# Nanobody substitutions against the thioesterase YigI

The target is the medium/long-chain acyl-CoA thioesterase YigI from Neoroseomonas, possibly one domain of it: MPVERIASIFAAQPMMAHLGISLGEVAPGRCALHLPLRAALTQQNGFLHAGALTTLADTACGFAAYTLMPEGANVLTAEFKLNLLRPADGDAVARAEVIRAGKLLSVARADIFCAGPQGERLCATMTATLVCQPS

The starting binder is a nanobody (VHH): EVQLVESGGGLVQAGGSLGLSCSASGLTVSDYIVGWYRQAPGKQREFVARISEDGVIYYADTVKGRFTISRDNAKNTVYLQMNSLKPEDTAVYYCSSFLDILSQYWGQGTLVTVSS

Folding the sequences together gives this model.
């Protein structure tokens, strides 16, 4: 899948605009996505909601896998597990990479970091299984 | 054992200022996300401000520009300076600390009353 096509497919998803997720670095087997902290995306204690973090990491894993799939294929998430490690107390970035790309199944990992003035802190991690649906 | 003790609450006239303190024992405030929350009578507790371990500060929109959170590591204390107070700021103010999804601590609260 050409990297430049990833940007147009990303933009076609209304959920990205709805949450304010923006596309970062994209390379073969890797994808980064950014989610700004906004009050509407917080849980009752003012941290980014686990649902928002799930969307961020799942989407990053899907696009990371998609970069290695044939042009014209579709990527579908079969499953994921998110581990919440630390309160998400700032703007978030999910960085995904493919662990293994098969013809049908790919496994990817995404780590979510929250930005600070002195560096990033790991807030969550996801392992996901993606399915290649050929055209 | 972890204890968070708030102090500095009281009665103040609208437009006035008040400083709150949160003294911690059993934890080091620079190792935690430490925040202020408030609960007005008959309302749900709401977020006010927090400071992270590495100094990232975040304010609720309702207090931004009027309230300032700060931390003194030598005194193991977090402060909330409240300026331009409004009657809507009347609440019990709680200090909290967060480490992970299972570790959170709350103080007993301090009452702030803002009279018109």
């Amino acid at each position: 899948m050409p990297v430049e096509r990833i940007a147009s497919i990303f933009a076609a998803q209304p959920m990205m605009a709805h949450l304010g997720i923006s596309l970062g670095e994209v390379a073969p087997g890797r994808c980064a996505l950014h989610l700004p902290l906004r009050a509407a995306l917080t849980q009752q204690n003012g941290f980014l909601h686990a649902g928002a973090l799930t969307t961020l990491a799942d989407t990053a894993c899907g696009f990371a896998a998609y970069t290695l799939m044939p042009e014209g294929a579709n990527v579908l998430t079969a499953e994921f597990k998110l581990n919440l490690l630390r309160p998400a107390d700032g703007d978030a970035v999910a960085r995904a990479e493919v662990i293994r790309a098969g013809k049908l199944l790919s496994v990817a990992r995404a780590d979510i970091f929250c930005a600070g003035p002195q560096g990033e802190r790991l807030c969550a991690t996801m392992t996901a299984t993606l399915v290649c649906q050929p055209s | 054992e972890v204890q968070l003790v708030e102090s500095g609450g009281g009665l103040v006239q609208a437009g006035g200022s008040l400083g709150l303190s949160c003294s911690a024992s059993g934890l080091t405030v620079s190792d935690y996300i430490v925040g202020w929350y408030r609960q007005a009578p008959g309302k749900q507790r709401e977020f006010v401000a927090r400071i992270s371990e590495d100094g990232v500060i975040y304010y609720a929109d309702t207090v931004k520009g009027r309230f300032t959170i700060s931390r003194d590591n030598a005194k193991n204390t977090v402060y909330l300076q409240m300026n331009s107070l409004k009657p809507e700021d009347t609440a019990v103010y709680y200090c909290s600390s967060f480490l992970d999804i299972l570790s959170q601590y709350w103080g007993q609260g301090t009452l702030v009353t803002v009279s018109s």

The site consists mostly of target loops: L37 to A39, N45 to F47, L85 to G90 and G116 to G119. Strands contribute L84, A115 and R121. Numbering is sequential along each chain, with no antibody scheme.

Every structure and binding outcome here is computed, and nothing has been measured. Each step applies substitutions to the parent sequence, meaning the best design so far, and is judged against it.

## The CDRs around target F47 and D89

Step 1, I33T, is predicted to be a large loss for binding. In CDR1, I33 rests against target F47, P87 and D89. Threonine keeps the branched shape but is smaller and more polar, which probably suits the phenylalanine and proline rings less well. The variant has no reliable pose, so its contacts are unknown.

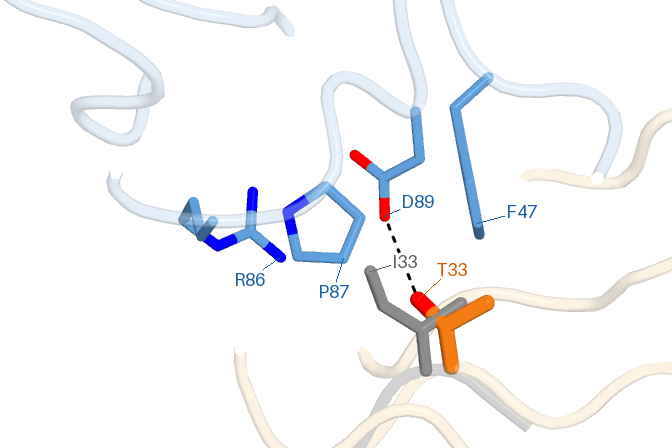
Binder I33T beside target F47, R86, P87 and D89, with the old side chain gray, the new one orange and target residues blue. Throughout, dashed lines are the polar contacts of just the one model drawn; the discussion ignores those that don't recur across predictions.

When I33S/V56F/L99S is modeled in step 2, the complex is strongly destabilized and cannot be placed with confidence. Serine removes most of the side chain at 33, while phenylalanine enlarges the CDR2 residue lying against target G116 and P117. L99 has no steady target contact to lose. Position 33 is a suspect, but the effects cannot be separated.

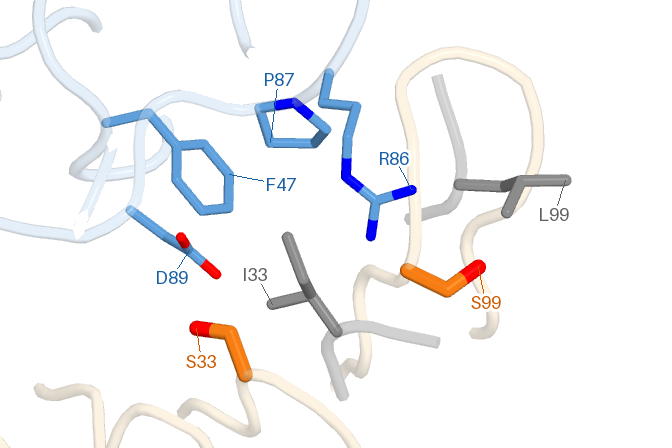
Binder I33S and L99S with target F47, R86, P87 and D89.

In step 3, the predicted outcome of E53T is a much less stable complex. E53 in CDR2 forms salt bridges with target R86 and R121, although it also sits near the like-charged target D89. Short, neutral threonine cannot form those bridges, and no dependable pose emerges. The attraction to the arginines seems to outweigh any repulsion.

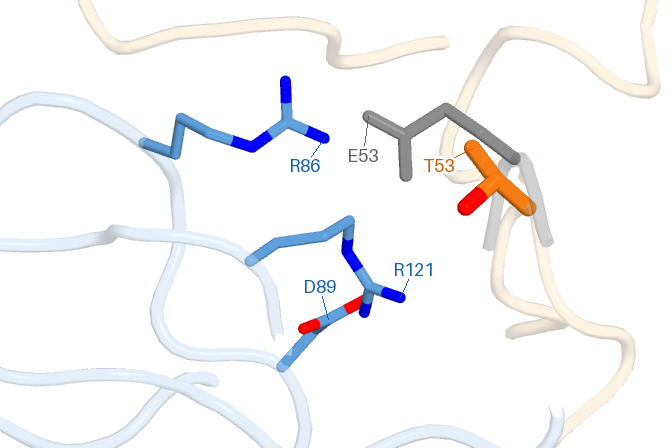
Binder E53T with target R86, D89 and R121.

For step 4, consider I33F/S52V/V56I, which sharply lowers predicted affinity. It puts a ring at 33, slightly enlarges 56 and replaces S52, which only grazes target R86 and D89, with a nonpolar branch. Crowding is plausible, but the pose is too uncertain to show it.

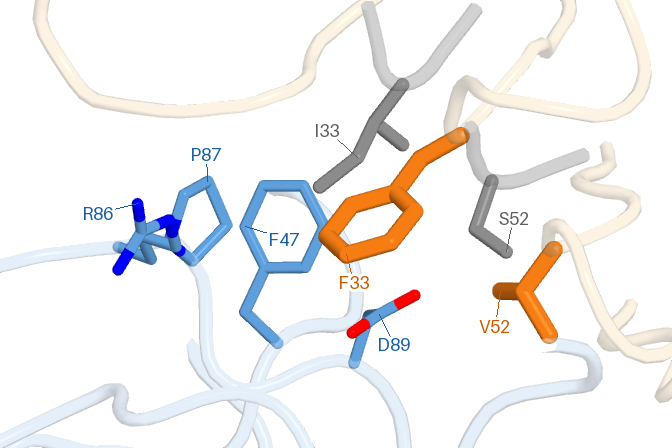
Binder I33F and S52V with target F47, R86, P87 and D89.

Step 5, F98Y/L99I/D100F, is computed to be unfavorable for binding. In CDR3, F98 lies against target N45 and F47, D100 brushes target L85 and P87, and L99 has no lasting contact. The variant adds a hydroxyl at 98 and swaps a charge for a ring at 100. With no trustworthy pose, the cause stays open.

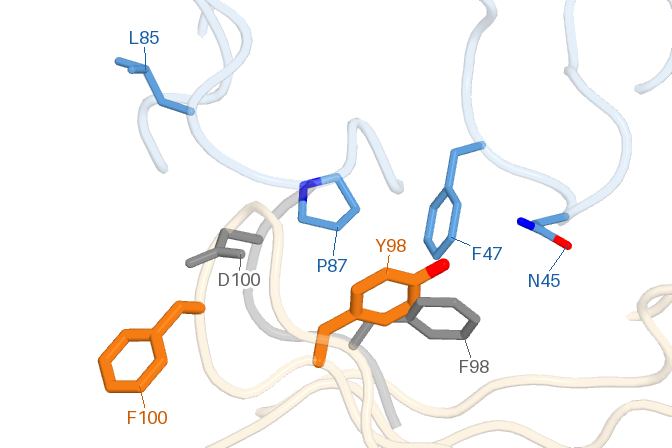
Binder F98Y and D100F with target N45, F47, L85 and P87.

The I33F variant of step 6 is a weaker predicted binder than the parent sequence, again without a settled pose. This isolates one substitution from step 4 and costs less than that trio did. Since both threonine and phenylalanine do worse, the spot by target F47 and P87 probably needs isoleucine's shape as well as its hydrophobicity.

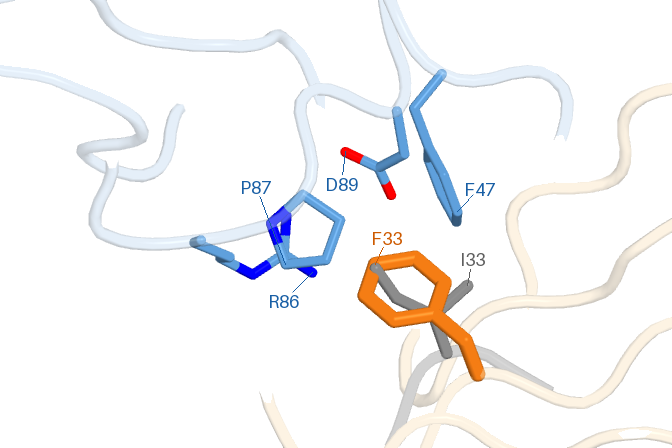
Binder I33F with target F47, R86, P87 and D89.

## CDR2 at the target P117 loop, CDR3 at target N45

Step 7, S52M/D54S, is a large predicted loss for binding. Serine cannot keep the salt bridge from D54 to target R121, and methionine adds a long chain where S52 only skims target R86 and D89. Either could explain why the variant finds no convincing pose.

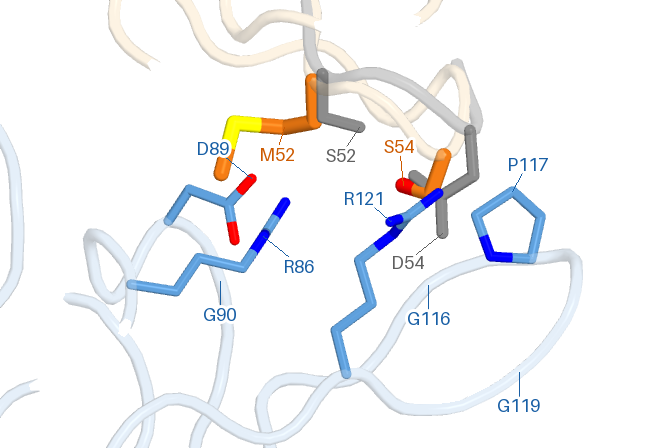
Binder S52M/D54S, laid onto the parent's pose, with target R86, D89, P117 and R121.

When V56W is modeled in step 8, the complex is stabilized. Like valine, tryptophan packs against target G116 and P117, and it adds a hydrogen bond to the backbone of target D89. The indole offers both a broad face for the proline and an NH donor, which likely accounts for the gain. V56W enters the parent sequence.

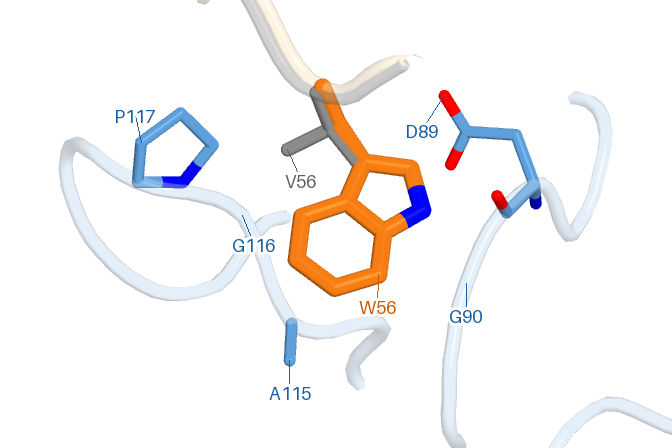
Binder V56W with target D89, G90, G116 and P117.

For F98I in step 9, the computed outcome is a destabilized complex. Isoleucine keeps target F47 and picks up P87, but loses N45. Elsewhere, the binder's own framework F47 now meets target N45, and binder Y58 hydrogen-bonds to the backbone of target A39. These additions do not compensate, suggesting that a large aromatic face fits position 98 better.

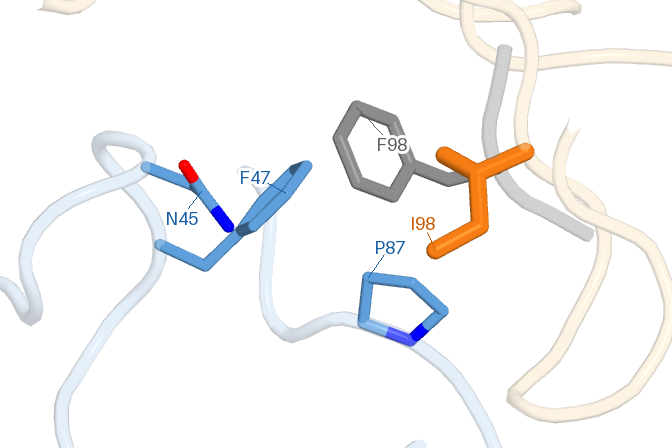
Binder F98I with target N45, F47 and P87.

Consider V29F/W56L in step 10, where predicted affinity is greatly raised. L56 packs against target D89 and P117, giving up the G116 contact and tryptophan's hydrogen bond. Binder S52 gains a hydrogen bond to target D89, while binder F98 slips off target N45.

Position 29 has no steady target contact before or after. Leucine may let CDR2 sit more snugly, or F29 may support CDR1 from within, but neither is tested alone. Both are carried forward.

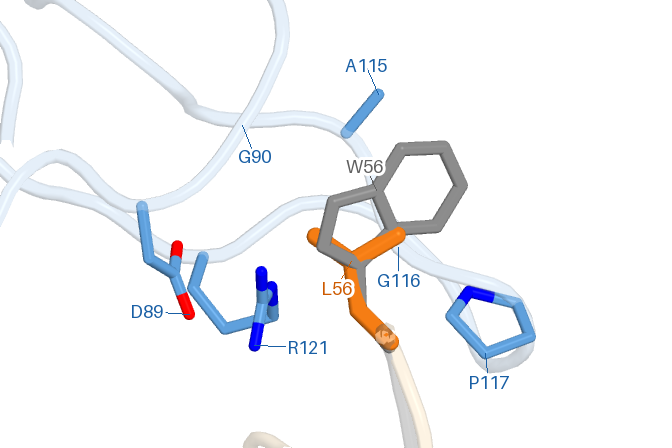
Binder W56L with target D89, G116, P117 and R121.

Step 11, L102I/S103R, comes out neutral for predicted binding. Neither CDR3 position engages the target consistently in either form, which fits the lack of effect. The parent sequence stays as it is.

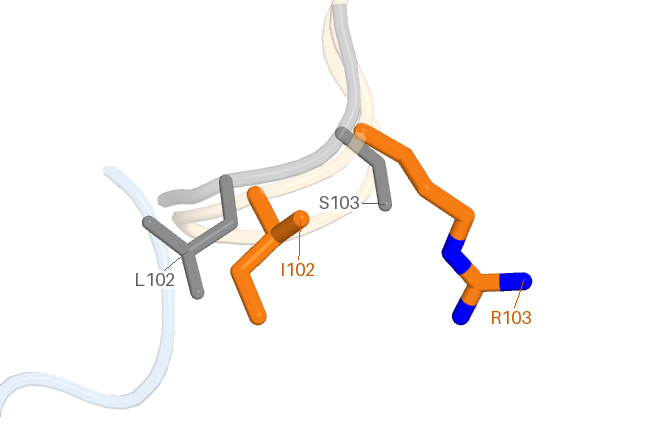
Binder L102I/S103R, with no target residue close enough to draw.

## The target G46 and D89 backbone and its surroundings

The R50S/S52F variant of step 12 is predicted to be a far weaker binder. R50 in CDR2 hydrogen-bonds to the backbone of target G46 and D89 and packs along target F47 and D89. Serine lacks that reach, and phenylalanine at 52 cannot keep the side-chain hydrogen bond to target D89. No reliable pose remains.

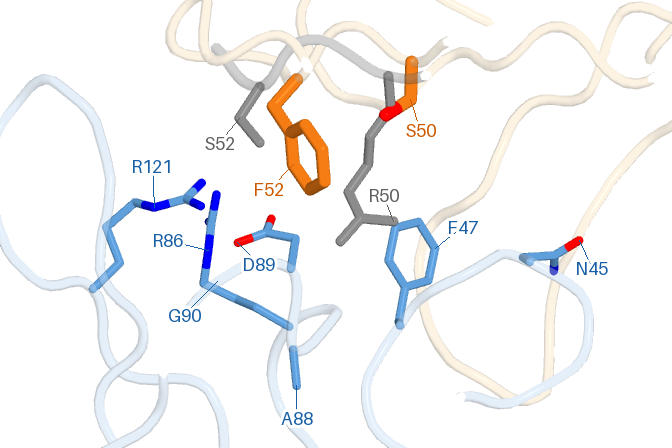
Binder R50S/S52F with target F47, R86, D89 and R121.

Step 13, R50Y/S52A, is also a large loss for modeled binding. Y50 retains hydrogen bonds to both backbone sites and packs against target G46, F47 and D89, and binder F98 regains target N45. However, A52 loses the hydrogen bond to target D89, and tyrosine brings no positive charge to that acidic residue. Either may matter, so similar contacts need not mean similar predicted affinity.

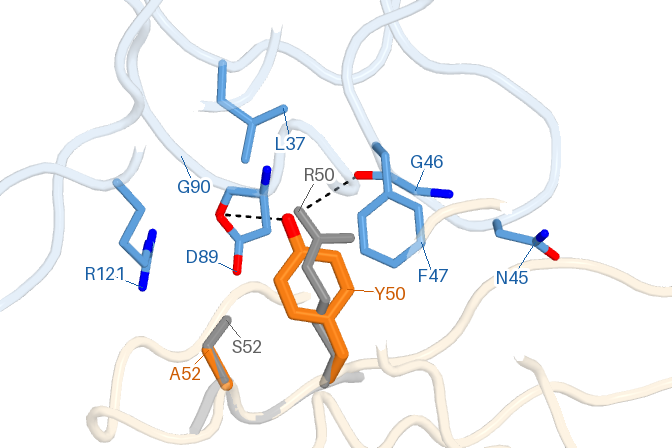
Binder R50Y/S52A with target G46, F47 and D89.

When L56F/Y58F/F98H is modeled in step 14, the complex is strongly destabilized. F56 keeps target D89 and P117 and adds L37 and G90. F58 stays on target L37 but, lacking the hydroxyl, loses the parent's hydrogen bond to the target A39 backbone. H98 still meets target F47, with a smaller, more polar ring.

Binder D54 also loses its packing on target P117, and binder I101 on target R86. The extra contacts at 56 do not rescue the combination.

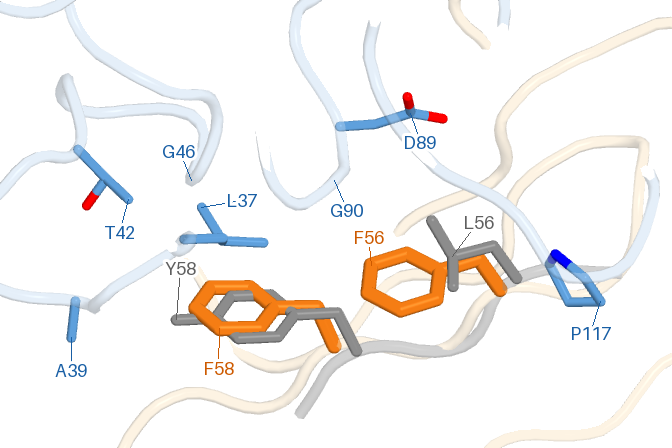
Binder L56F and Y58F with target L37, A39, D89 and P117.

The predicted outcome of V34M/F98W/S103R in step 15 is a more stable complex. W98 covers target N45 and F47, where the parent's phenylalanine reaches only F47, although binder I101 loses touch with target R86. Positions 34 and 103 have no steady target contact either way.

The wider ring is an appealing explanation and agrees with F98I, but it is not isolated, and M34 could act through the fold. All three join the parent sequence.

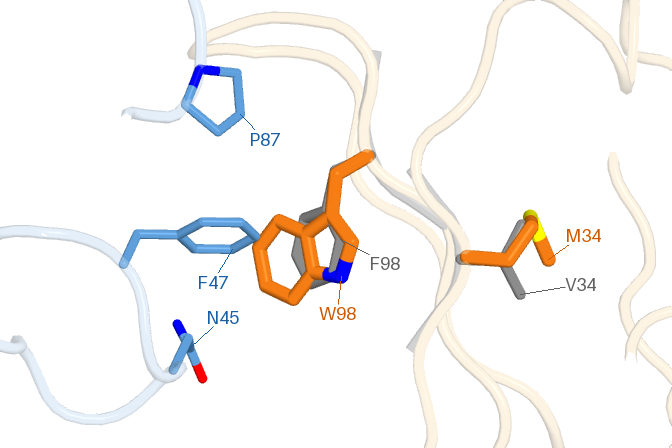
Binder F98W and V34M with target N45, F47 and P87.

## The rim at target L37 and L84, and the arginine patch

For step 16, consider Y58I/D100V/I101M, which lowers computed affinity by a wide margin. It removes the ring lying on target L37, the charge skirting target L85 to P87, and the branched side chain resting on target L84. The pose becomes uncertain, leaving no way to assign the loss.

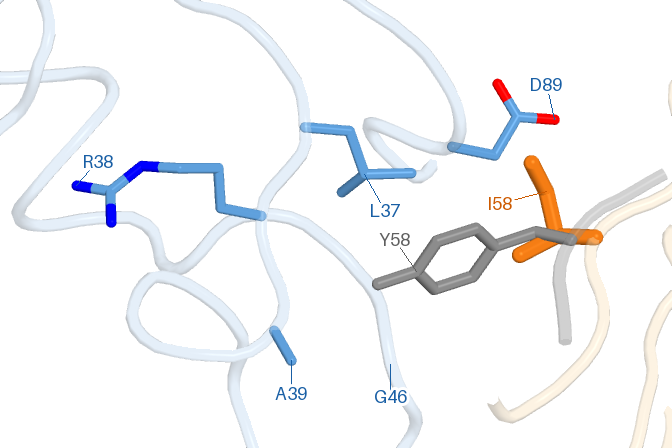
Binder Y58I with target L37, R38, A39 and G46.

Step 17, R50W/S52L/D54E, is predicted to be strongly unfavorable and yields no credible pose. Tryptophan cannot reproduce the arginine's charge and multiple donors, and leucine adds bulk beside target D89. Glutamate keeps the charge of D54 but lengthens a residue that fits against target P117 and Q118 while pairing with R121. Any of these could disturb CDR2.

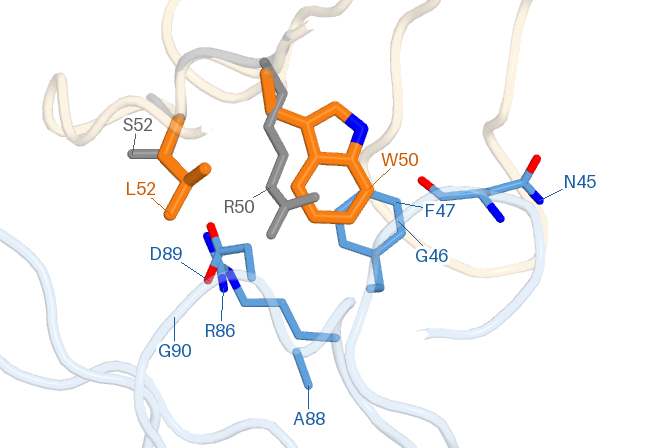
Binder R50W and S52L, laid onto the parent's pose, with target G46, F47, R86 and D89.

The E53D/D54G variant of step 18 is a much weaker binder in the prediction. D53 keeps both salt bridges, to target R86 and R121, and remains near target D89. G54 loses its bridge to target R121 and only brushes P117 and Q118. The visible damage is at 54, though the shorter acid at 53 may contribute.

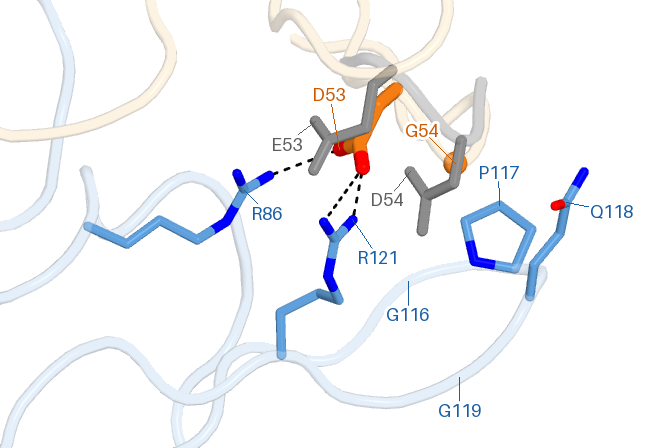
Binder E53D/D54G with target R86, P117, Q118 and R121.

## The whole interface

The best design is the one from step 15, carrying V29F/V34M/V56L/F98W/S103R. Its interface is modeled with confidence, and it is predicted to bind far better than the start.

Its sequence is: EVQLVESGGGLVQAGGSLGLSCSASGLTFSDYIMGWYRQAPGKQREFVARISEDGLIYYADTVKGRFTISRDNAKNTVYLQMNSLKPEDTAVYYCSSWLDILRQYWGQGTLVTVSS

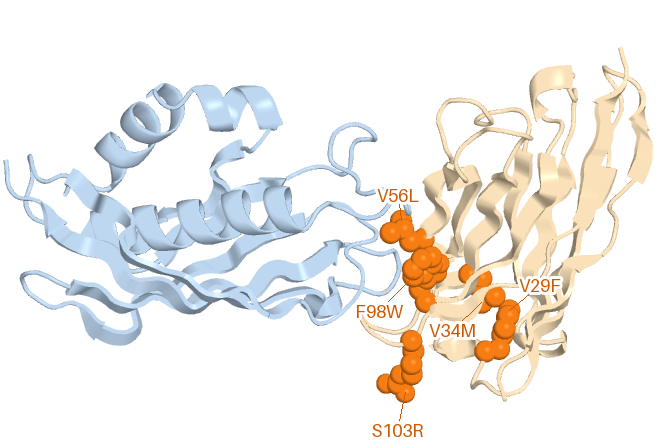
The final complex, with the target pale blue, the binder pale orange and side chains that differ from the start as orange spheres.

The predictions favor a charged CDR2 with nonpolar packing around it. Binder R50 bonds to the backbone of target G46 and D89, E53 pairs with target R86 and R121, and D54 pairs with R121 beside P117 and Q118. A small serine suits 52, though every replacement there comes with other substitutions.

For packing, they favor isoleucine at 33 against target P87 and D89, leucine at 56 on target P117 (introduced together with F29), and a large aromatic at 98 across target N45 and F47. Binder Y58 on target L37 and I101 on target L84 complete the rim. Framework Y37 and F47, never varied, meet target N45 and G46 respectively.

The models argue against threonine or phenylalanine at 33, isoleucine at 98 and threonine at 53. With less certainty about individual causes, they also disfavor replacing R50, enlarging S52, removing the acid at 54 or giving up tyrosine at 58.